Engineer: The target is an LpdD-like chaperone-like domain-containing protein from Paenibacillaceae: MGTFDDLELKAIRLGLDHLIVITGGAAHVGAASTSFPAANGAIETYTAAVPGHKEHLLTDGLADQISRQLGVTAVVVMGIHYDGLKPEEIEEISRRTERMVDSYIAEIKSANG

The starting binder is a nanobody: EVQLVESGGGVVQPGGSLRLSCAASGFTSRFGYLSWVRQAPGKGPEWVSSINIYLGTTLYADSVKGRFTISRDNSKNTLYLQMNSLRPEDTALYYCAKEFPFGDDYDYSSQGTLVTVSS

This is the structural model for those sequences.
């Protein structure tokens, strides 16, 4: 497997809410998803995807997860591009972004506790 | 290694039912979409239905809404398509697919199973 050491999560707090930016490789914005608790108690998610990009396949679930776990609005913006990826490398990058978000949520929950 | 293996195709009369299965393995990500796609003879691929792996939400092409149901057995990574009220225009090669979020236009799909709807 190639190294994906430049994968990075940056977070900005907007009051109680979270803006999460995940980047790697030749990073250009591919998708942004906003999730929030709706009045009926469900999490709603709205996603904008740049044509030709497929990061929305991850950002909608990641935003939902953050909003669901933290009870606030979360925005996940993702731009990840590496040339010549094999399927198993794509799965590895996906799993790393999942772990980065999992760690972020855990850190926030620990600080709130 | 990601692998998708489908089964369940066959010949059925109009108004009949079939259930397609797709065994998926090698996925490590908990996010993404699994889809059914069909290709009728002499036609291009037509998206049929998708399920979000994490959210469980389902999407259907207008042509199959109310007749087809996509589902997933979370415990065994198996994707299903229950096809009811089949019509001759549903005749096609059906395959399951996973889109990948990165990389250049790379999709992973099964070989396909033929569904023939005729009297």
């Amino acid at each position: 497997m190639g190294t994906f050491d430049d994968l990075e999560l940056k977070a900005i707090r907007l009051g109680l809410d979270h803006l999460i930016v995940i980047t790697g490789g030749a990073a250009h914005v591919g998708a942004a998803s906003t999730s929030f608790p709706a009045a009926n108690g469900a999490i709603e998610t709205y996603t904008a995807a740049v044509p030709g990009h497929k990061e929305h396949l991850l950002t909608d679930g990641l935003a939902d997860q953050i909003s669901r776990q933290l009870g606030v609005t979360a925005v996940v913006v993702m731009g990840i591009h590496y040339d010549g990826l094999k399927p198993e490398e794509i799965e590895e990058i996906s799993r790393r972004t999942e772990r980065m978000v999992d760690s972020y949520i855990a850190e926030i929950k620990s600080a709130n506790g | 290694e990601v692998q998708l293996v489908e089964s369940g195709g066959g010949v059925v009369q109009p108004g009949g039912s079939l259930r397609l299965s797709c065994a998926a393995s090698g996925f490590t990500s908990r996010f993404g979409y699994l889809s059914w796609v069909r290709q009728a003879p002499g036609k291009g691929p037509e998206w049929v239905s998708s399920i979000n792996i994490y959210l469980g939400t389902t999407l259907y092409a207008d042509s199959v809404k109310g007749r087809f149901t996509i589902s997933r057995d979370n415990s065994k990574n198996t994707l299903y398509l229950q096809m009811n009220s089949l019509r001759p225009e549903d005749t096609a090669l059906y395959y399951c697919a996973k889109e990948f979020p990165f990389g250049d236009d790379y999709d992973y799909s099964s070989q396909g199973t033929l569904v023939t709807v005729s009297s």

Where do they meet?

Analyst: Mostly along the target's helices, where Leu57, Leu58, Ile90 and Ile93 offer a hydrophobic surface among charged residues such as Lys54, Glu91 and Glu98. Numbering is sequential along each chain, not by an antibody scheme. Every structure and outcome here is a computed prediction, with no binding measurement behind it.

Engineer: Call the best design so far the template. What does the binder swap Asp105Trp do to the starting one?

Analyst: It gives a comparable predicted binder, so the template stays. Asp105 only grazes target Lys54, while tryptophan rests against target Pro87 and hydrogen-bonds to the backbone of Leu85, with no evident benefit.

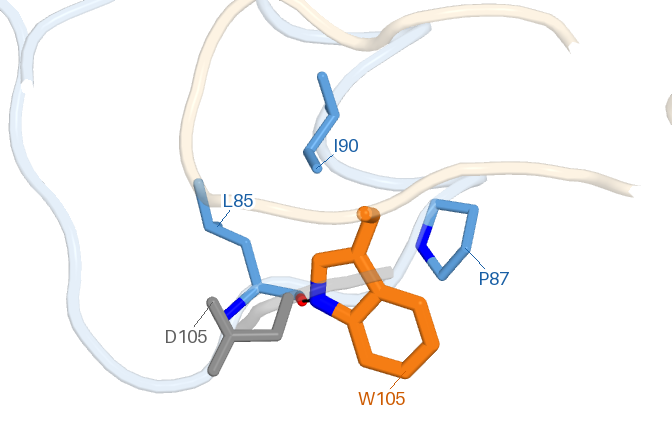
Asp105Trp near target Leu85, Pro87 and Ile90, with the old binder overlaid on the new pose: old side chain gray, new orange, target residues blue. These views use one predicted model apiece and draw its polar contacts as dashes; the text goes by what most predictions agree on, which may be fewer bonds.

Engineer: What about Arg30Asn with Tyr54Arg?

Analyst: That variant is a poorer predicted binder. Arg30 forms salt bridges with target Glu98 and Asp102, and Tyr54 lies along target Gly61, Asp64 and Gln65. Neither replacement can be placed reliably. Losing the charge pairing or the aromatic cover could be responsible.

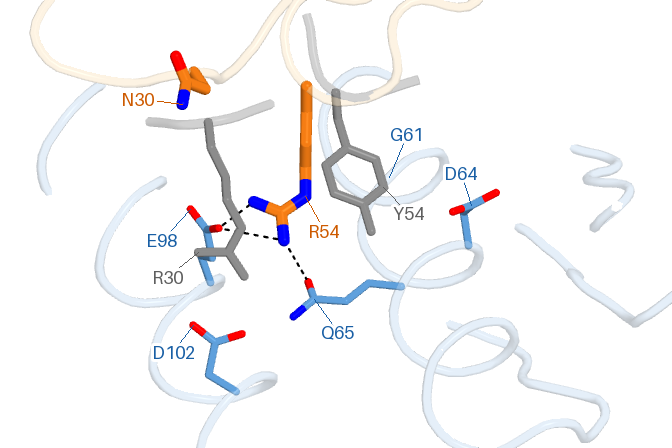
Arg30Asn and Tyr54Arg with target Gly61, Asp64, Gln65, Glu98 and Asp102.

Engineer: And Ser29Asp?

Analyst: The predicted binder is poorer. Ser29 hydrogen-bonds to target Glu98 and, through its backbone, to Glu91. Aspartate's position is uncertain, but those glutamates plausibly repel another negative charge.

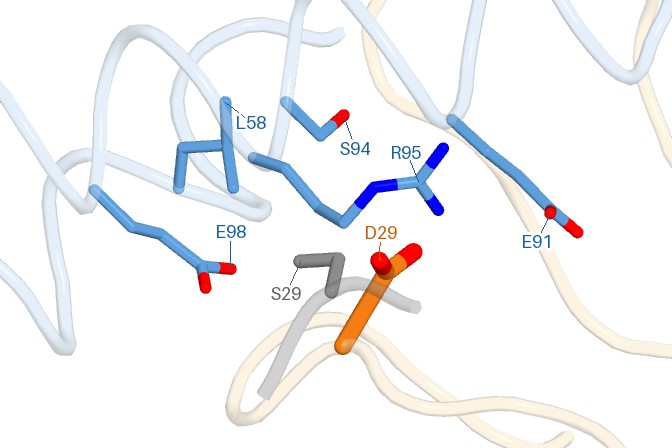
Ser29Asp with target Glu91, Ser94, Arg95 and Glu98.

Engineer: How does Ser29Tyr fare with Phe100Asn?

Analyst: It is a far better predicted binder, and both swaps enter the template. Tyr29 leans against target Glu91 without serine's hydrogen bonds. Asn100 keeps phenylalanine's contact with target Ile90 but drops those with Glu91 and Lys54. Elsewhere, binder Glu99 gains a salt bridge to target Lys54, while binder Thr28 loses its bonds to Glu91. These mixed changes do not clearly explain the gain, and neither swap can take sole credit.

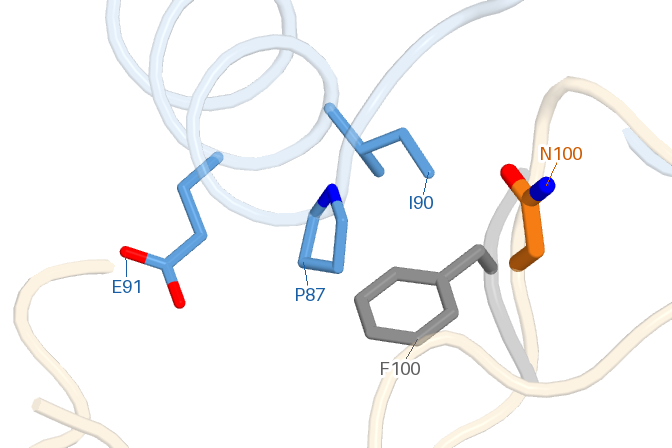
Phe100Asn with target Pro87, Ile90 and Glu91.

Engineer: From there, Phe31Leu with Asn100Asp?

Analyst: The pair makes a far poorer predicted binder. Phe31 covers target Gly61, Leu62, Gln65 and Glu98, and Asn100 touches target Ile90. Neither new side chain has a dependable position. Leucine may fit less well, or aspartate may be unwelcome beside a hydrophobic residue and near target Glu91.

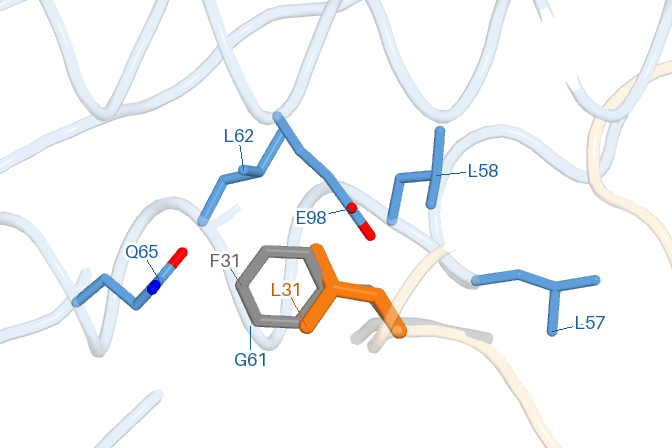
Phe31Leu with target Leu58, Gly61, Leu62, Gln65 and Glu98.

Engineer: What does Leu55Pro do?

Analyst: It yields a poorer predicted binder. Leucine touches target Asp60 and Asp64, whereas proline reaches only Asp64. Binder Tyr54 gains a hydrogen bond to target Arg68, but proline's shorter reach or restricted backbone may outweigh that.

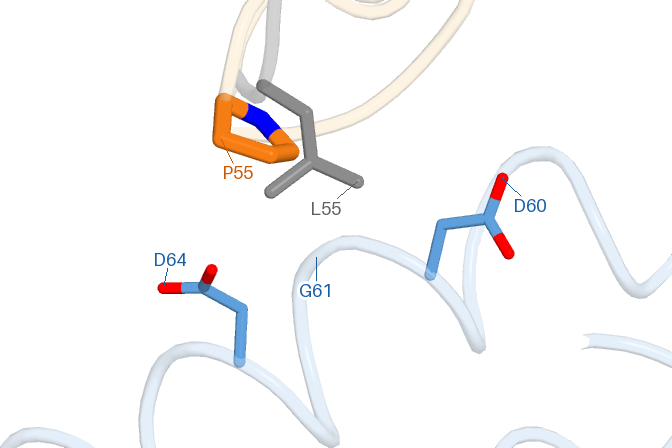
Leu55Pro with target Asp60, Gly61 and Asp64.

Engineer: And Asp105Trp on the current template?

Analyst: Here it is a much poorer predicted binder. Tryptophan keeps aspartate's backbone hydrogen bond to target Lys54 and presses against that lysine. Binder Glu99 loses its salt bridge there, and binder Phe102 shifts from target Leu85 and Ile90 toward Glu55 and Met78. The same swap was neutral earlier, so its cost seems to depend on the surrounding loop.

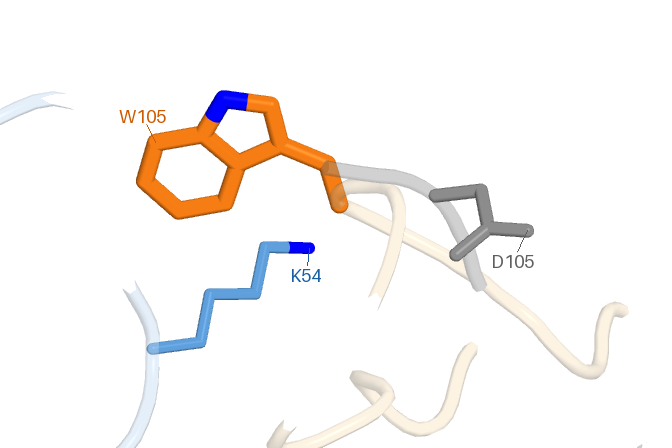
Asp105Trp with target Lys54.

Engineer: What happens with Phe102Pro?

Analyst: A far poorer predicted binder results. Phe102 nestles among target Leu58, Ile80, Leu85, Ile90 and Ile93. Proline's placement is unresolved, but its small ring is unlikely to fill that hydrophobic space.

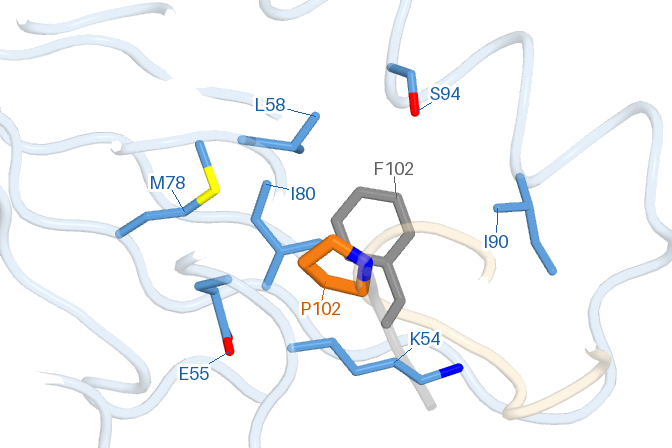
Phe102Pro with target Leu58, Met78, Ile80 and Ile90.

Engineer: And Tyr108Asn?

Analyst: This is a poorer predicted binder. Tyrosine lies against target Pro87 and Glu91 and hydrogen-bonds to the glutamate. Asparagine just brushes Pro87, apparently too short to do the same work.

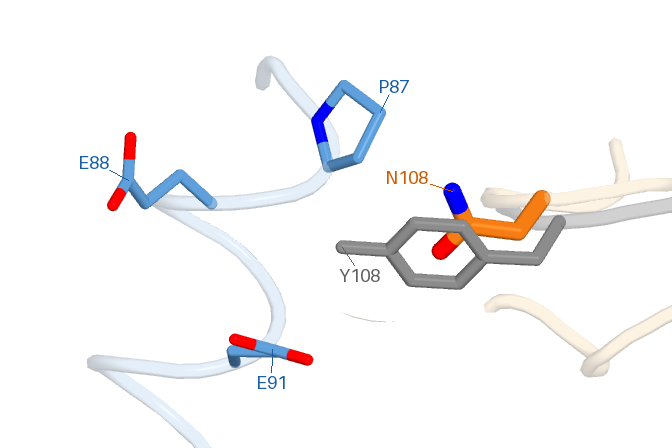
Tyr108Asn with target Pro87, Glu88 and Glu91.

Engineer: Next door, Asp107Tyr?

Analyst: That gives a better predicted binder, which becomes the template. Tyrosine keeps aspartate's contacts with target Pro87 and Ile90 and also reaches Glu91, taking over a hydrogen bond to it from binder Tyr108. A neutral ring tipped with a hydroxyl probably suits this partly greasy, partly acidic patch better than a carboxylate does.

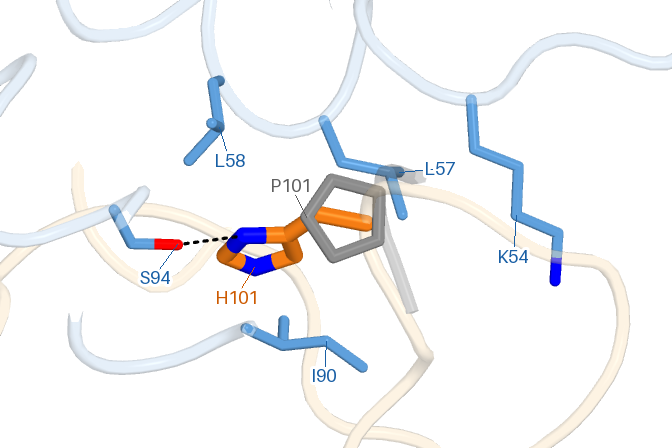
Asp107Tyr with target Pro87, Ile90 and Glu91.

Engineer: Hold that swap for a moment, because Pro101His comes before it, on the template that still has Asp107. How does that fare?

Analyst: It is a far poorer predicted binder and is not carried forward. Pro101 sits against target Leu57, Leu58 and Ile90, with a main-chain hydrogen bond to Glu55. Histidine cannot be located with confidence. It may be too bulky or polar, or may fail to hold the loop's shape.

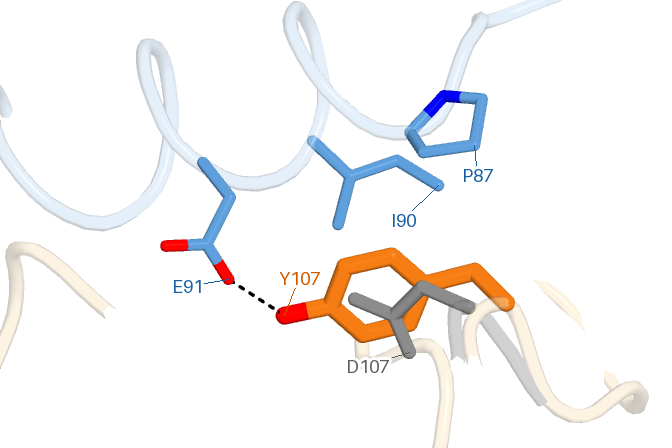
Asp107Tyr with target Pro87, Ile90 and Glu91.

Engineer: With Tyr107 in place, what about Tyr33Gln?

Analyst: The variant is a better predicted binder and is carried forward. Glutamine keeps the contact with target Leu57 but gives up tyrosine's hydrogen bond to Asp60, so the contacts do not explain the improvement.

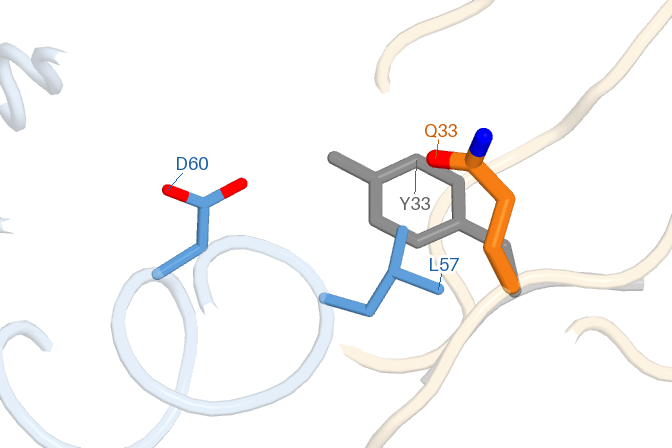
Tyr33Gln with target Leu57 and Asp60.

Engineer: How about Tyr108Arg?

Analyst: It makes a much poorer predicted binder. Tyrosine touches target Pro87 and Glu91, while arginine finds no lasting partner. Binder Tyr107 also loses its hold on target Ile90 and Glu91, suggesting that Tyr108 helps position its neighbor.

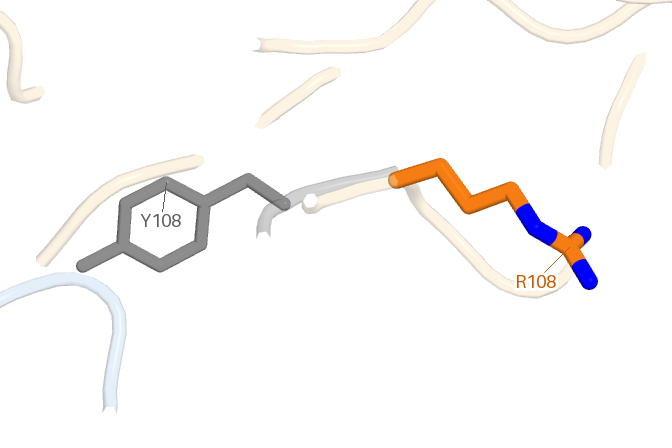
Tyr108Arg, with the old binder overlaid on the new pose.

Engineer: Phe31Lys together with Asn100Ile?

Analyst: The predicted binder is far poorer. In the template, Phe31 meets target Gly61, Leu62 and Glu98, and Asn100 meets target Ile90. Both replacements have uncertain positions, so the cause could be a charge near the target's leucines, a branched side chain in the binder's loop, or both.

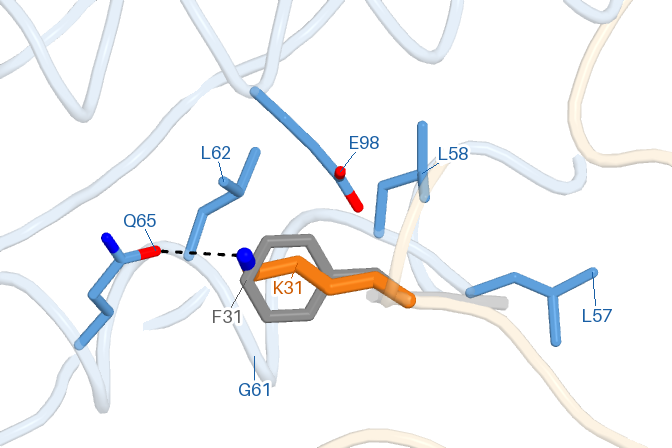
Phe31Lys with target Leu58, Gly61, Leu62 and Glu98.

Engineer: And Tyr29Ser with Phe31Asn?

Analyst: Together they give a far better predicted binder, the new template. Tyr29 lay against target Glu91, Ser94 and Glu98; the restored serine hydrogen-bonds to both glutamates. Asn31 leaves target Gly61 and Leu62 for Leu58, and bonds to Glu98 through backbone and side chain. Small polar groups seem to suit these acids, though the two swaps' shares cannot be separated.

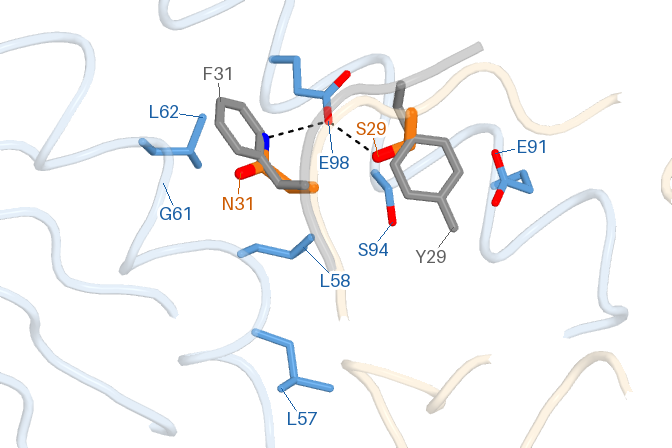
Tyr29Ser and Phe31Asn with target Leu58, Leu62, Glu91, Ser94 and Glu98.

Engineer: What does Leu55Gln change?

Analyst: It is about as good a predicted binder, so the template keeps leucine. Glutamine retains the contacts with target Asp60 and Asp64 and adds hydrogen bonds to Thr45 and Asp64. These may merely replace bonds to water.

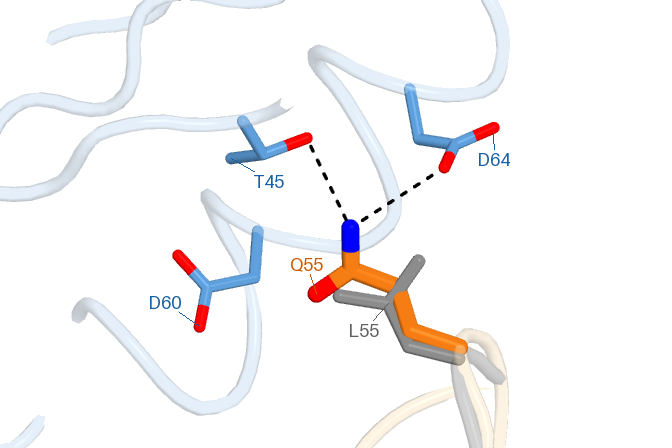
Leu55Gln with target Thr45, Asp60 and Asp64.

Engineer: And Pro101Glu?

Analyst: That is a far poorer predicted binder. Glutamate preserves the main-chain bond to target Glu55 and the contacts with Leu57 and Leu58, but loses Ile90. As with histidine, proline's rigid, nonpolar ring is probably what is missed.

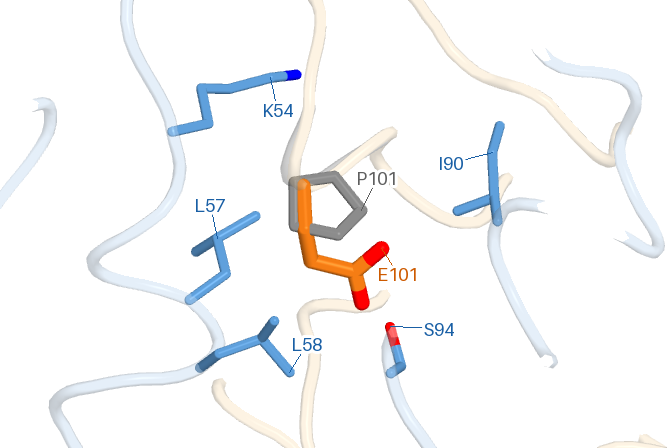
Pro101Glu with target Leu57, Leu58 and Ile90.

Engineer: What about Tyr108Trp?

Analyst: It comes out a poorer predicted binder. Tyrosine touches only target Pro87. Tryptophan also reaches Glu91, but binder Tyr107 stops resting against that glutamate, perhaps crowded by the larger ring.

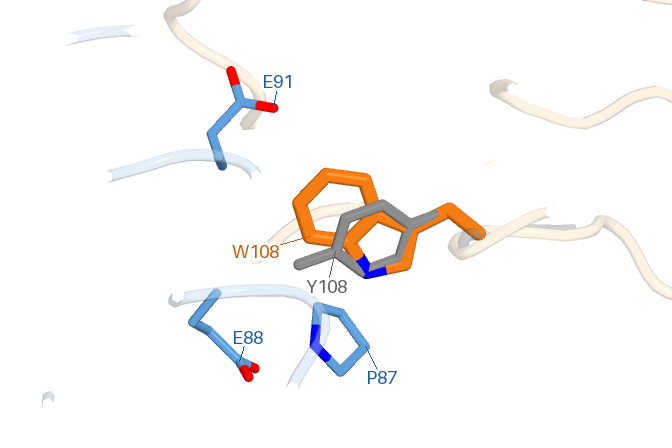
Tyr108Trp with target Pro87, Glu88 and Glu91.

Engineer: Which design ranks highest overall?

Analyst: The template carrying Phe31Asn, Tyr33Gln, Phe100Asn and Asp107Tyr, with position 29 back at serine. It is a far better predicted binder than the start, with a confidently modelled interface: EVQLVESGGGVVQPGGSLRLSCAASGFTSRNGQLSWVRQAPGKGPEWVSSINIYLGTTLYADSVKGRFTISRDNSKNTLYLQMNSLRPEDTALYYCAKENPFGDDYYYSSQGTLVTVSS

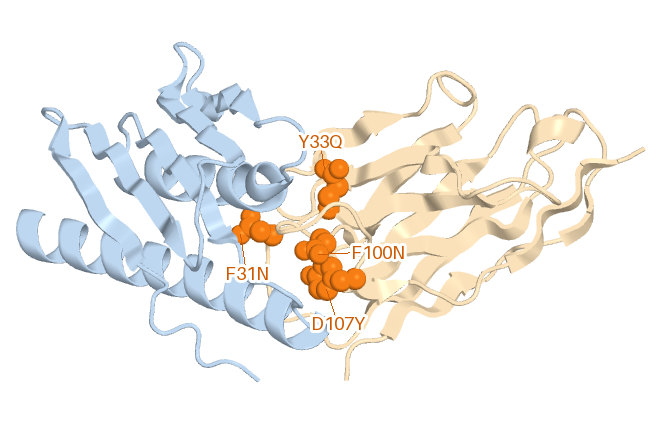
The final complex, target pale blue and binder pale orange, with side chains that differ from the start as orange spheres.

Engineer: So what does this target want from a binder?

Analyst: The predictions favor a hydrophobic center, with binder Pro101 against target Leu57, Leu58 and Ile90, and binder Phe102 reaching toward target Ile80, Leu85 and Ile93. Beside it, they favor tyrosine at binder position 107, bonding to target Glu91, and another at 108, apparently supporting it.

Around target Glu91, Glu98 and Asp102, they favor hydrogen-bond donors and a positive charge, supplied by binder Ser29, Arg30 and Asn31. Asparagine is also preferred at binder position 100, though the evidence at 30, 31 and 100 comes only from paired swaps. Glutamine outranks tyrosine at 33, and leucine or glutamine serves at 55.

The predicted liabilities in the binder are aspartate at 29, proline at 55 or 102, histidine or glutamate at 101, asparagine, arginine or tryptophan at 108, and tryptophan at 105 when Glu99 pairs with target Lys54. Added contacts alone do not ensure a better predicted binder, especially when a neighbor loses its own.